A partly greasy, partly charged surface poses a double problem for a binder, which must cover exposed aromatic rings without stranding the polar groups around them. The transcriptional regulator WhiB presented such a site, with tryptophans and phenylalanines from short helices and loops lying among arginines and open stretches of backbone. The binder was a nanobody, numbered here sequentially along its chain, as is the target. All structures and binding effects described were computed, and none was measured.

Target sequence: MEGWRASAACRNVDPDLFFPVGNGAPALIQAEEAKEICLRCPVREACLDWAMDDARQVTGVWGGLREDERRALKRRLKRRAVGSDRSGGAAAGDRSP

Starting nanobody: QVQLVESGGGSVQAGGSLRLSCAASGNTDSIEAVGWFRQAPGKEREGVAALLLLFNRTYYADSVKGRFTVSLDNAKNTVYLQMNSLKPEDTALYYCAADVSLRSPDQLNEEEYDYWGQGTQVTVSA

The two are predicted to dock like this:
């Protein structure tokens, strides 16, 4: 249950830091503070993998990325997978974001 | 899929103690929060206590602060609710719930939780 979370750098930090509200400069500044913690985190990749799982929708800063950045990354990874499939054949690919 | 099984409920005199257990199975690495909820007869279900796993943060309803403690036994994939100084108004059906999406840090809101146990009855006599 706990697993990789036991080593996370954000343990005992106020969770609210990682859930900025709004789209203005204060929210972006808050997200950058949260990212600085994630960049020092020894389990950052495991955290990001958890947040990137298509079976879940998480908000806030996880694994060093804002929610919008994770959505963009998912779309980029999906396009690469579809492009690789198309170069190998004529199969219909998934085009959803 | 996550499955949750509560145990440890029962009858106790006011001032007594009980420890509830919530054993998790299935895809337990997906769990980010575990919450305890209760529903007394004729009342809405309410949040009692919660544990955020990543942040190592606990939350308690005001009515139970200082009396109830939530903890994790990671080796057993089990979350406990230690209930001390029990009062008749603590009588309820107690549920554990798991959040695998963490859409908000507000973990006493039942709408945040994806998977639920069947409940265990706690009865506190005056």
């Amino acid at each position: 249950m706990e697993g990789w979370r036991a080593s996370a750098a954000c343990r005992n930090v106020d969770p609210d830091l990682f859930f900025p509200v709004g789209n203005g400069a204060p929210a972006l500044i808050q997200a950058e503070e949260a990212k600085e913690i994630c960049l020092r985190c020894p389990v950052r990749e495991a955290c990001l993998d958890w947040a990137m799982d298509d079976a879940r929708q998480v908000t806030g800063v996880w694994g060093g990325l804002r929610e919008d950045e994770r959505r963009a990354l998912k779309r980029r990874l999906k396009r690469r997978a579809v492009g690789s499939d198309r170069s190998g054949g004529a199969a219909a690919g998934d085009r959803s974001p | 899929q996550v499955q949750l099984v509560e145990s440890g409920g029962g009858s106790v005199q006011a001032g007594g103690s009980l420890r509830l257990s919530c054993a998790a199975s299935g895809n337990t690495d997906s769990i980010e929060a575990v919450g305890w909820f209760r529903q007394a007869p004729g009342k809405e279900r309410e949040g009692v206590a919660a544990l955020l796993l990543l942040f190592n943060r606990t939350y308690y309803a005001d009515s139970v602060k200082g009396r109830f403690t939530v903890s994790l036994d990671n080796a057993k994939n089990t979350v406990y609710l230690q209930m001390n100084s029990l009062k008749p108004e603590d009588t309820a059906l107690y549920y554990c719930a798991a959040d695998v999406s963490l859409r908000s840090p507000d973990q006493l809101n039942e709408e945040e939780y994806d998977y639920w146990g069947q409940g265990t009855q706690v009865t506190v006599s005056a």

In the starting model, the nanobody's CDR2 loop laid L54 and F55 against a hydrophobic patch that included target W4, P15, F18, F19 and W62. From CDR1, E32 formed a salt bridge with target R5, while L102 and P105 of CDR3 rested on target F19. Framework residues met the first two residues of the target chain. Every swap below was made in the nanobody, and each variant was compared with the template, meaning the best design up to that point.

## S101T in CDR3

S101T made a poorer predicted binder than the starting design. The serine had only brushed target W50, R56, Q57 and V58, and threonine kept glancing contact with just W50 and V58. Despite small packing gains elsewhere, neighbouring V100 lost its backbone hydrogen bond to target R56, suggesting that the added methyl group disturbed the loop.

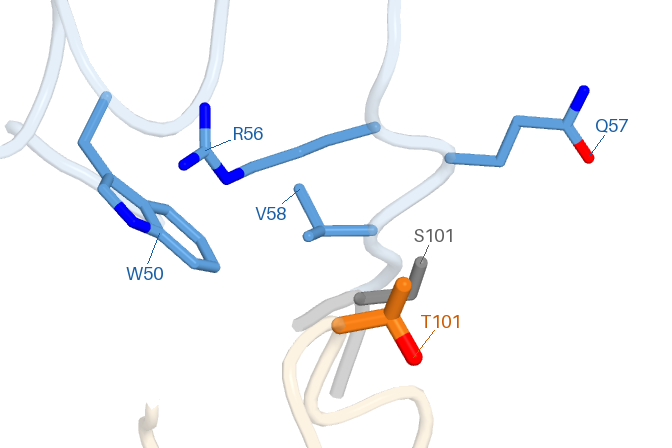
S101T beside target W50, R56, Q57 and V58, with the old side chain gray, the new one orange and target residues blue. Only one of the repeated predictions is pictured each time, with dashes for its possible hydrogen bonds; the text counts only contacts that most of the models share.

## D29G/S101M in CDR1 and CDR3

The pair D29G/S101M was predicted to weaken binding. Glycine preserved the backbone hydrogen bond from position 29 to target R5, and methionine packed against target R56, which serine had scarcely reached. These contacts did not explain the decline, and neither swap could be blamed alone.

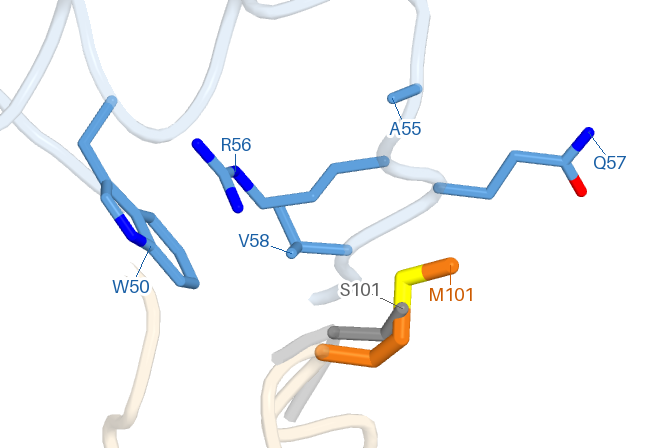
S101M near target W50, R56, Q57 and V58.

## S30R in CDR1

With S30R, predicted binding weakened greatly. The serine's backbone hydrogen bond to target W50 disappeared, and the new arginine lay close to target R56. Repulsion between the two positive charges was a likely cause. The wider interface shifted too, with nanobody F55 and L102 both leaving target F19.

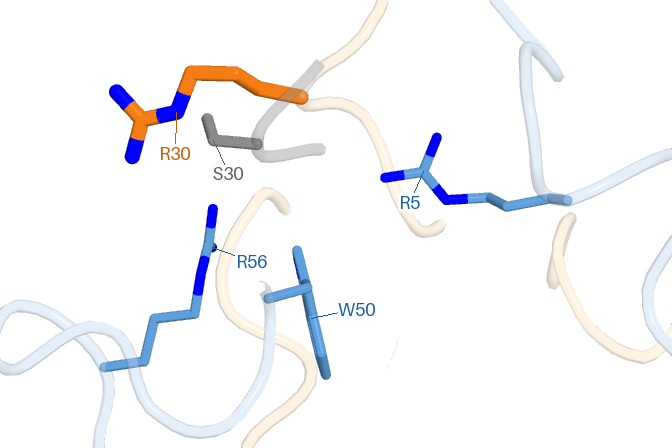
S30R with target R5, W50 and R56.

## F55T/S101G in CDR2 and CDR3

F55T/S101G was a far poorer predicted binder and could not be placed reliably on the target. The phenylalanine had covered target C10, P15, F18 and F19, a span too wide for threonine. Losing that ring probably mattered, although glycine may also have loosened CDR3.

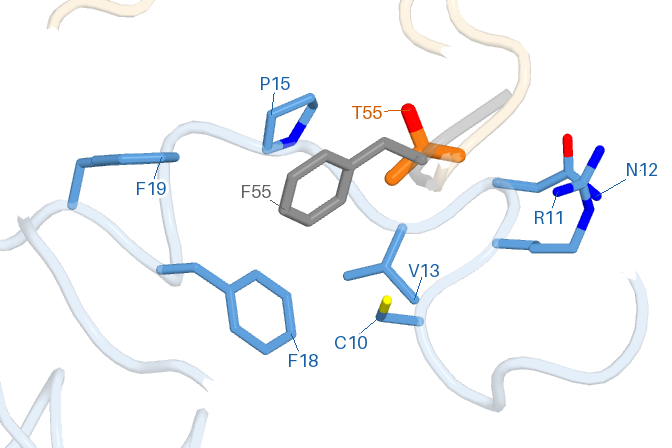
F55T, laid onto the template's pose, with target C10, P15, F18 and F19.

## L54E in CDR2

The single swap L54E was predicted to weaken binding severely, and no dependable binding geometry emerged. Leucine had nestled among target W4, R5, C10 and W62. Burying a carboxylate between tryptophans would mean stripping away its water, a cost that the nearby arginine apparently could not repay.

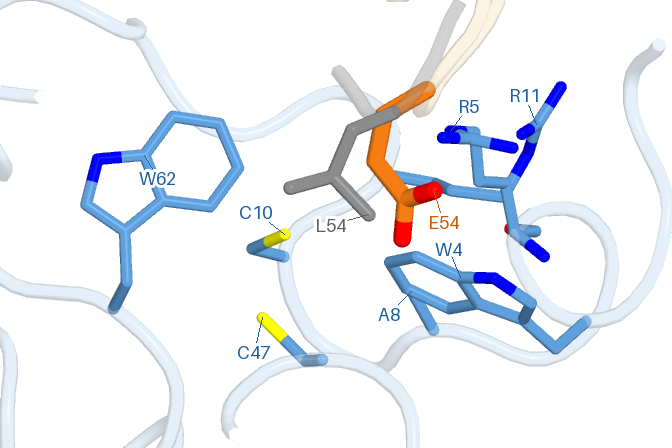
L54E, superimposed on the template's pose, among target W4, R5, C10 and W62.

## D29P/Y59F in CDR1 and CDR2

Combining D29P with Y59F gave a much poorer predicted binder, whose position on the target was uncertain. D29 had bonded to target R5 through its backbone, while nanobody Y59 only grazed target P15. Proline restricts backbone shape and may have distorted CDR1, but the loss of the tyrosine hydroxyl was not tested separately.

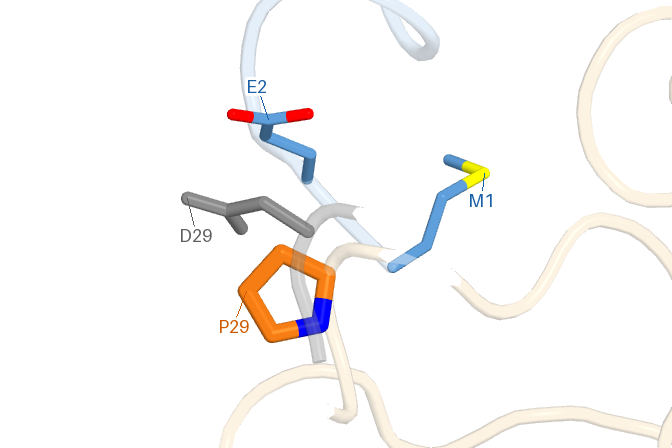
D29P near target M1 and E2.

## F55S in CDR2

F55S was predicted to weaken binding drastically, leaving no trustworthy model of the complex. Serine could in principle make the same backbone hydrogen bond to target N12, but could not replace the ring's packing on target C10, P15, F18 and F19. As a lone swap, it pointed to side-chain bulk as a requirement here.

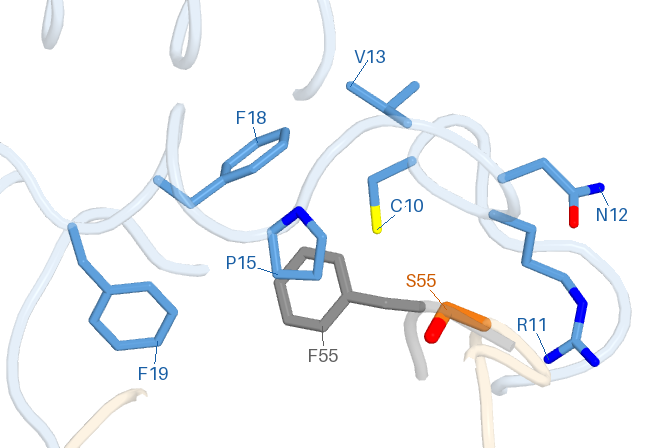
F55S, overlaid on the template's pose, with target N12, P15, F18 and F19.

## S104G in CDR3

S104G left predicted binding essentially unchanged, and the template was kept. Serine had lain at the margin of target T59, and glycine sat just within reach of target T59 and F19. The hydroxyl at this edge position seemed to contribute little.

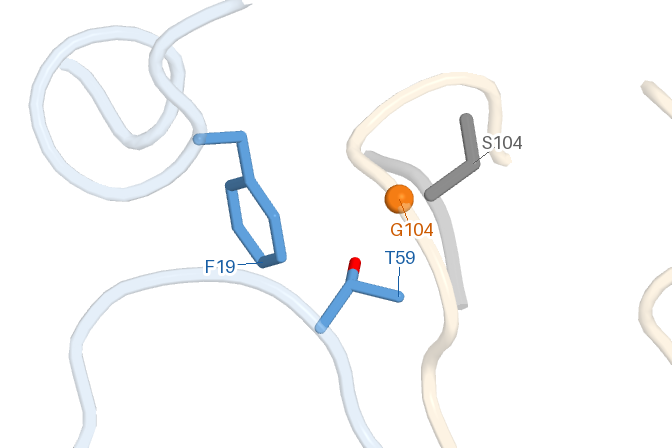
S104G beside target F19 and T59.

## F55Y in CDR2

F55Y produced a better predicted binder and became the template. Tyrosine retained the packing on target C10, P15, F18 and F19 and the backbone hydrogen bond with target N12, while framework L72 lost contact with target M1. No new contact accounted for the gain, though the patch evidently had room for a slightly larger aromatic group.

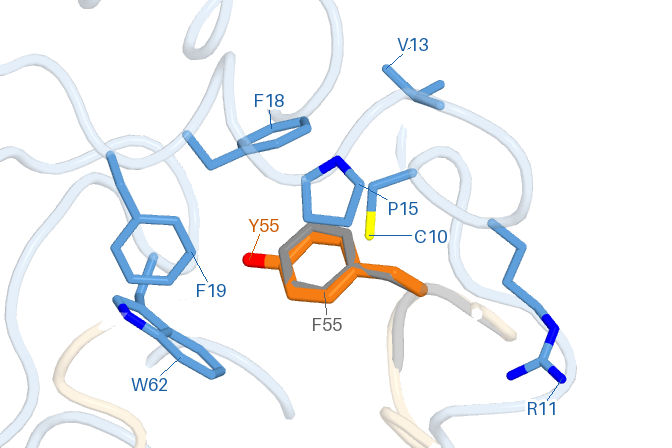
F55Y against target C10, P15, F18 and F19.

## S101I in CDR3

On the Y55 template, S101I was predicted to weaken binding. Isoleucine packed on target V58, which serine had merely skimmed, and nanobody E32 gained a hydrogen bond to target W50. The added contacts left the result unexplained, although isoleucine shares with threonine a branch near the backbone that may have suited this loop badly.

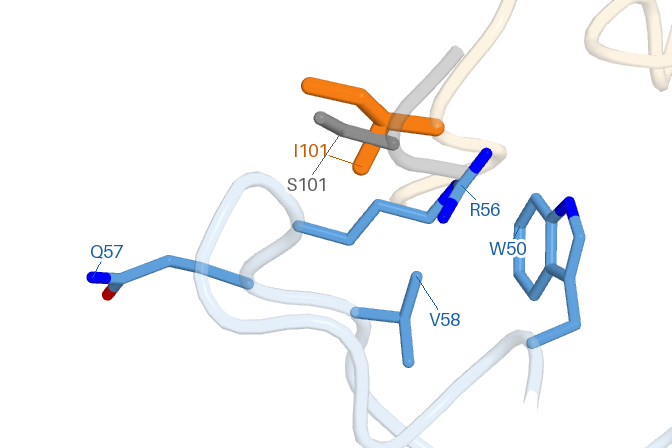
S101I with target W50, R56, Q57 and V58.

## L54F/L102M in CDR2 and CDR3

A far poorer predicted binder came from L54F/L102M, for which no convincing docked arrangement was found. Both leucines had touched target W62, with L54 also packing on target W4, R5 and C10, and L102 on target F19. A rigid ring might have crowded the first site, or flexible methionine fitted the second less well.

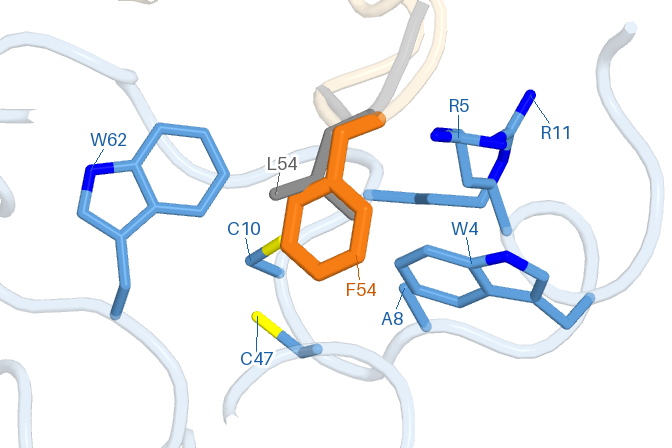
L54F among target W4, R5, C10 and W62.

## D29S/N56L in CDR1 and CDR2

D29S/N56L weakened predicted binding. Position 29 kept its backbone hydrogen bond to target R5 but lost one that it made to target W50 in this template. Leucine still packed on target R11, yet could not reproduce the asparagine's hydrogen bond to it. Either polar loss could have contributed.

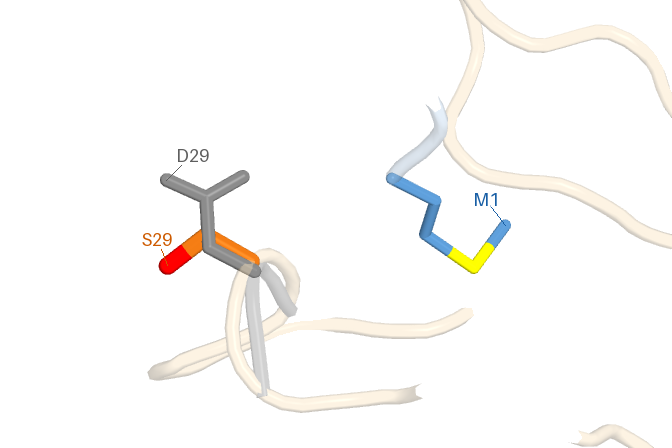
D29S near target M1.

## Y55R in CDR2

Y55R was a poorer predicted binder than the template. Arginine still packed on target C10, P15 and F18, reached target W62 and hydrogen-bonded to the backbone of target V61. However, it gave up target F19 and the backbone bond with target N12. Its long hydrocarbon stem seemed only a partial substitute for a ring.

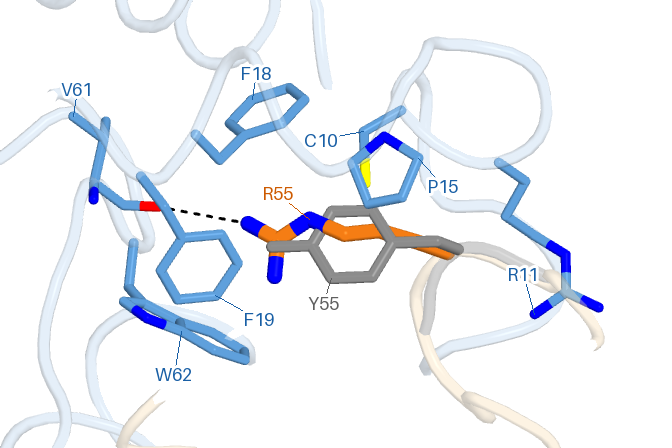
Y55R with target C10, P15, F18, F19, V61 and W62.

## S30V/R103L in CDR1 and CDR3

Together, S30V and R103L were predicted to weaken binding sharply. Valine packed on target R56 and made a backbone hydrogen bond to target W50, as nanobody D29 lost its own. Leucine kept the backbone bond to target T59 but shifted its packing from that residue to target Q57. Such modest changes did not explain so large a drop.

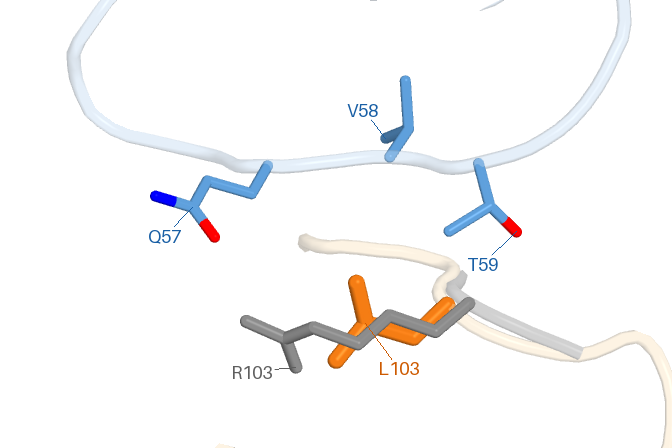
R103L beside target Q57, V58 and T59.

## L54F/Y55F in CDR2

L54F/Y55F yielded a much poorer predicted binder. Compared with leucine, F54 gained target C47 and W50 but lost target C10 and the backbone hydrogen bond to target R11. F55 gained target W62 while losing target F19 and the backbone bond with target N12. Since F55 had held both in the starting design, the bulkier residue at 54 plausibly displaced the loop.

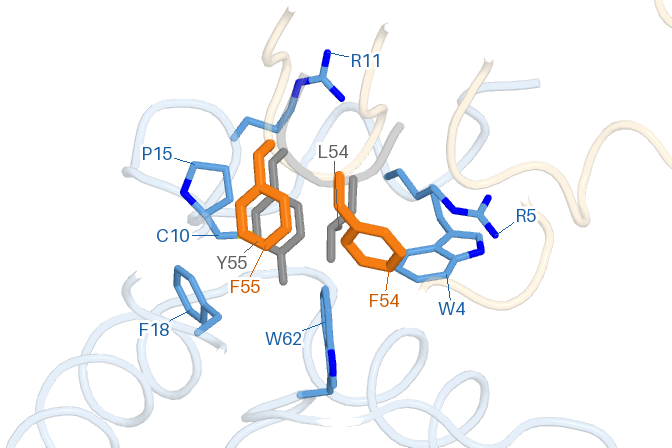
L54F and Y55F with target W4, R5, C10, P15, F18 and W62.

## S101D in CDR3

Predicted binding weakened with S101D. Where serine had made only faint contact, aspartate packed on target R56 and hydrogen-bonded to the backbone of target Q57, while nanobody D29 lost its bond to target W50. Threonine, isoleucine and aspartate had now each fared worse than serine, suggesting that small size mattered more here than added contact.

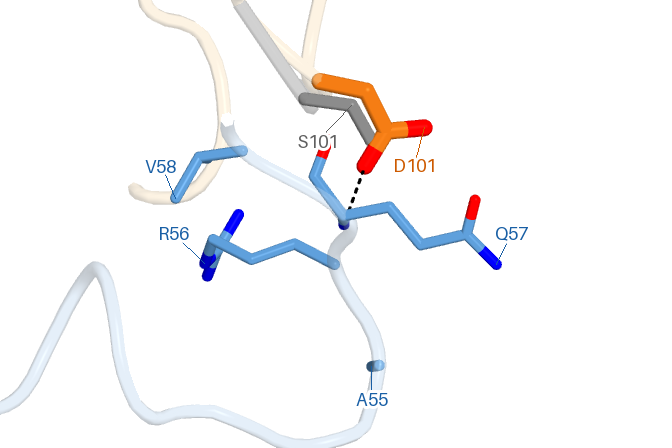
S101D near target A55, R56, Q57 and V58.

## Y55W/S104A in CDR2 and CDR3

Y55W/S104A was predicted to strengthen binding, and both swaps entered the template. Tryptophan kept all of the tyrosine's contacts and added target W62, whereas alanine remained peripheral, near target T59. Nanobody R57 gained a salt bridge with target D14, N56 lost its hydrogen bond to target R11, and the backbone bond to target W50 passed from D29 to S30. The broader ring was an attractive explanation, but its effect was not isolated.

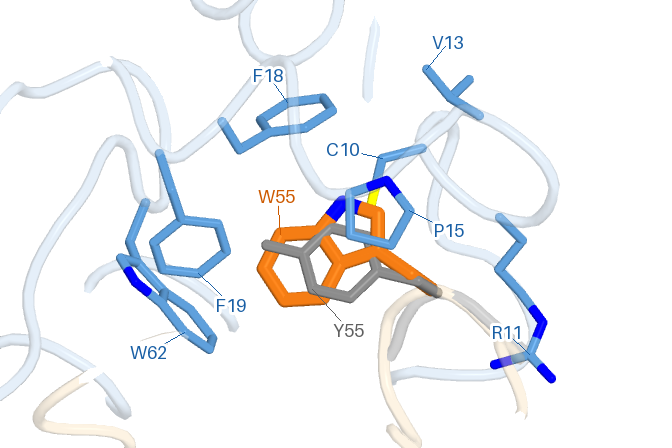
Y55W against target C10, P15, F18, F19 and W62.

## N56W/R103P in CDR2 and CDR3

Against the new template, N56W/R103P was a far poorer predicted binder. Tryptophan packed on target R11, as asparagine had. Proline settled on target W50, V58 and W62, whereas arginine had hovered near target Q57 and T59. Nanobody L102 lost both target F19 and W62, so a reshaped CDR3 may have been responsible, though the two swaps were not separated.

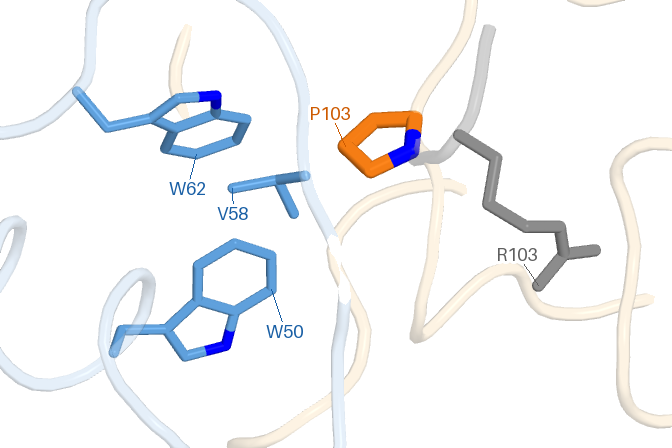
R103P with target W50, V58 and W62, the old binder laid onto the new pose.

## W55F/R57K in CDR2

W55F/R57K was predicted to weaken binding. The smaller ring lost target W62, and lysine stayed on target P15 without retaining the salt bridge to target D14. Nanobody N56 regained its hydrogen bond to target R11, apparently too little to compensate for one or both losses.

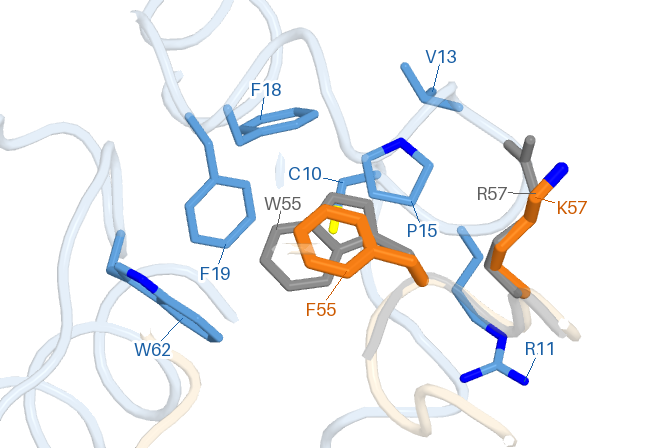
W55F/R57K with target C10, P15, F18, F19 and W62.

## What the site favored

The best predicted binder was the Y55W/S104A variant, which differed from the start by F55W and S104A and had a confidently modelled interface.

Its sequence: QVQLVESGGGSVQAGGSLRLSCAASGNTDSIEAVGWFRQAPGKEREGVAALLLLWNRTYYADSVKGRFTVSLDNAKNTVYLQMNSLKPEDTALYYCAADVSLRAPDQLNEEEYDYWGQGTQVTVSA

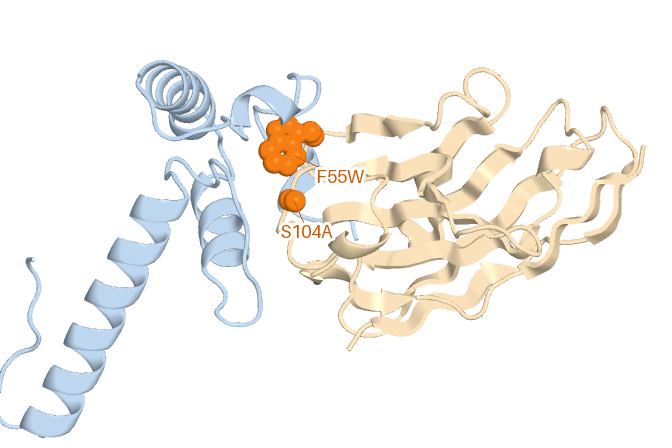
The whole final complex, with the target pale blue, the nanobody pale orange and the side chains changed from the start as orange spheres.

The predictions favored an interface centred on two CDR2 side chains: leucine at 54, between the target's tryptophans, and a large aromatic at 55, across target P15, F18 and F19. Tyrosine surpassed phenylalanine there, and tryptophan appeared in the best design. The loop's backbone bonds to target R11 and N12 accompanied this packing. Support came from nanobody E32 and R57, paired with target R5 and D14, and from L102 on target F19 and W62, although none of these three was changed alone.

Around that core, the predictions favored small residues, with serine at 30 and 101 and some latitude at 104. They argued against a negative charge at 54, a small polar residue or arginine at 55, and a positive charge at 30, next to target R56. Phenylalanine at 54 and proline at 29 or 103 also looked unfavorable, though each was tried only alongside another swap.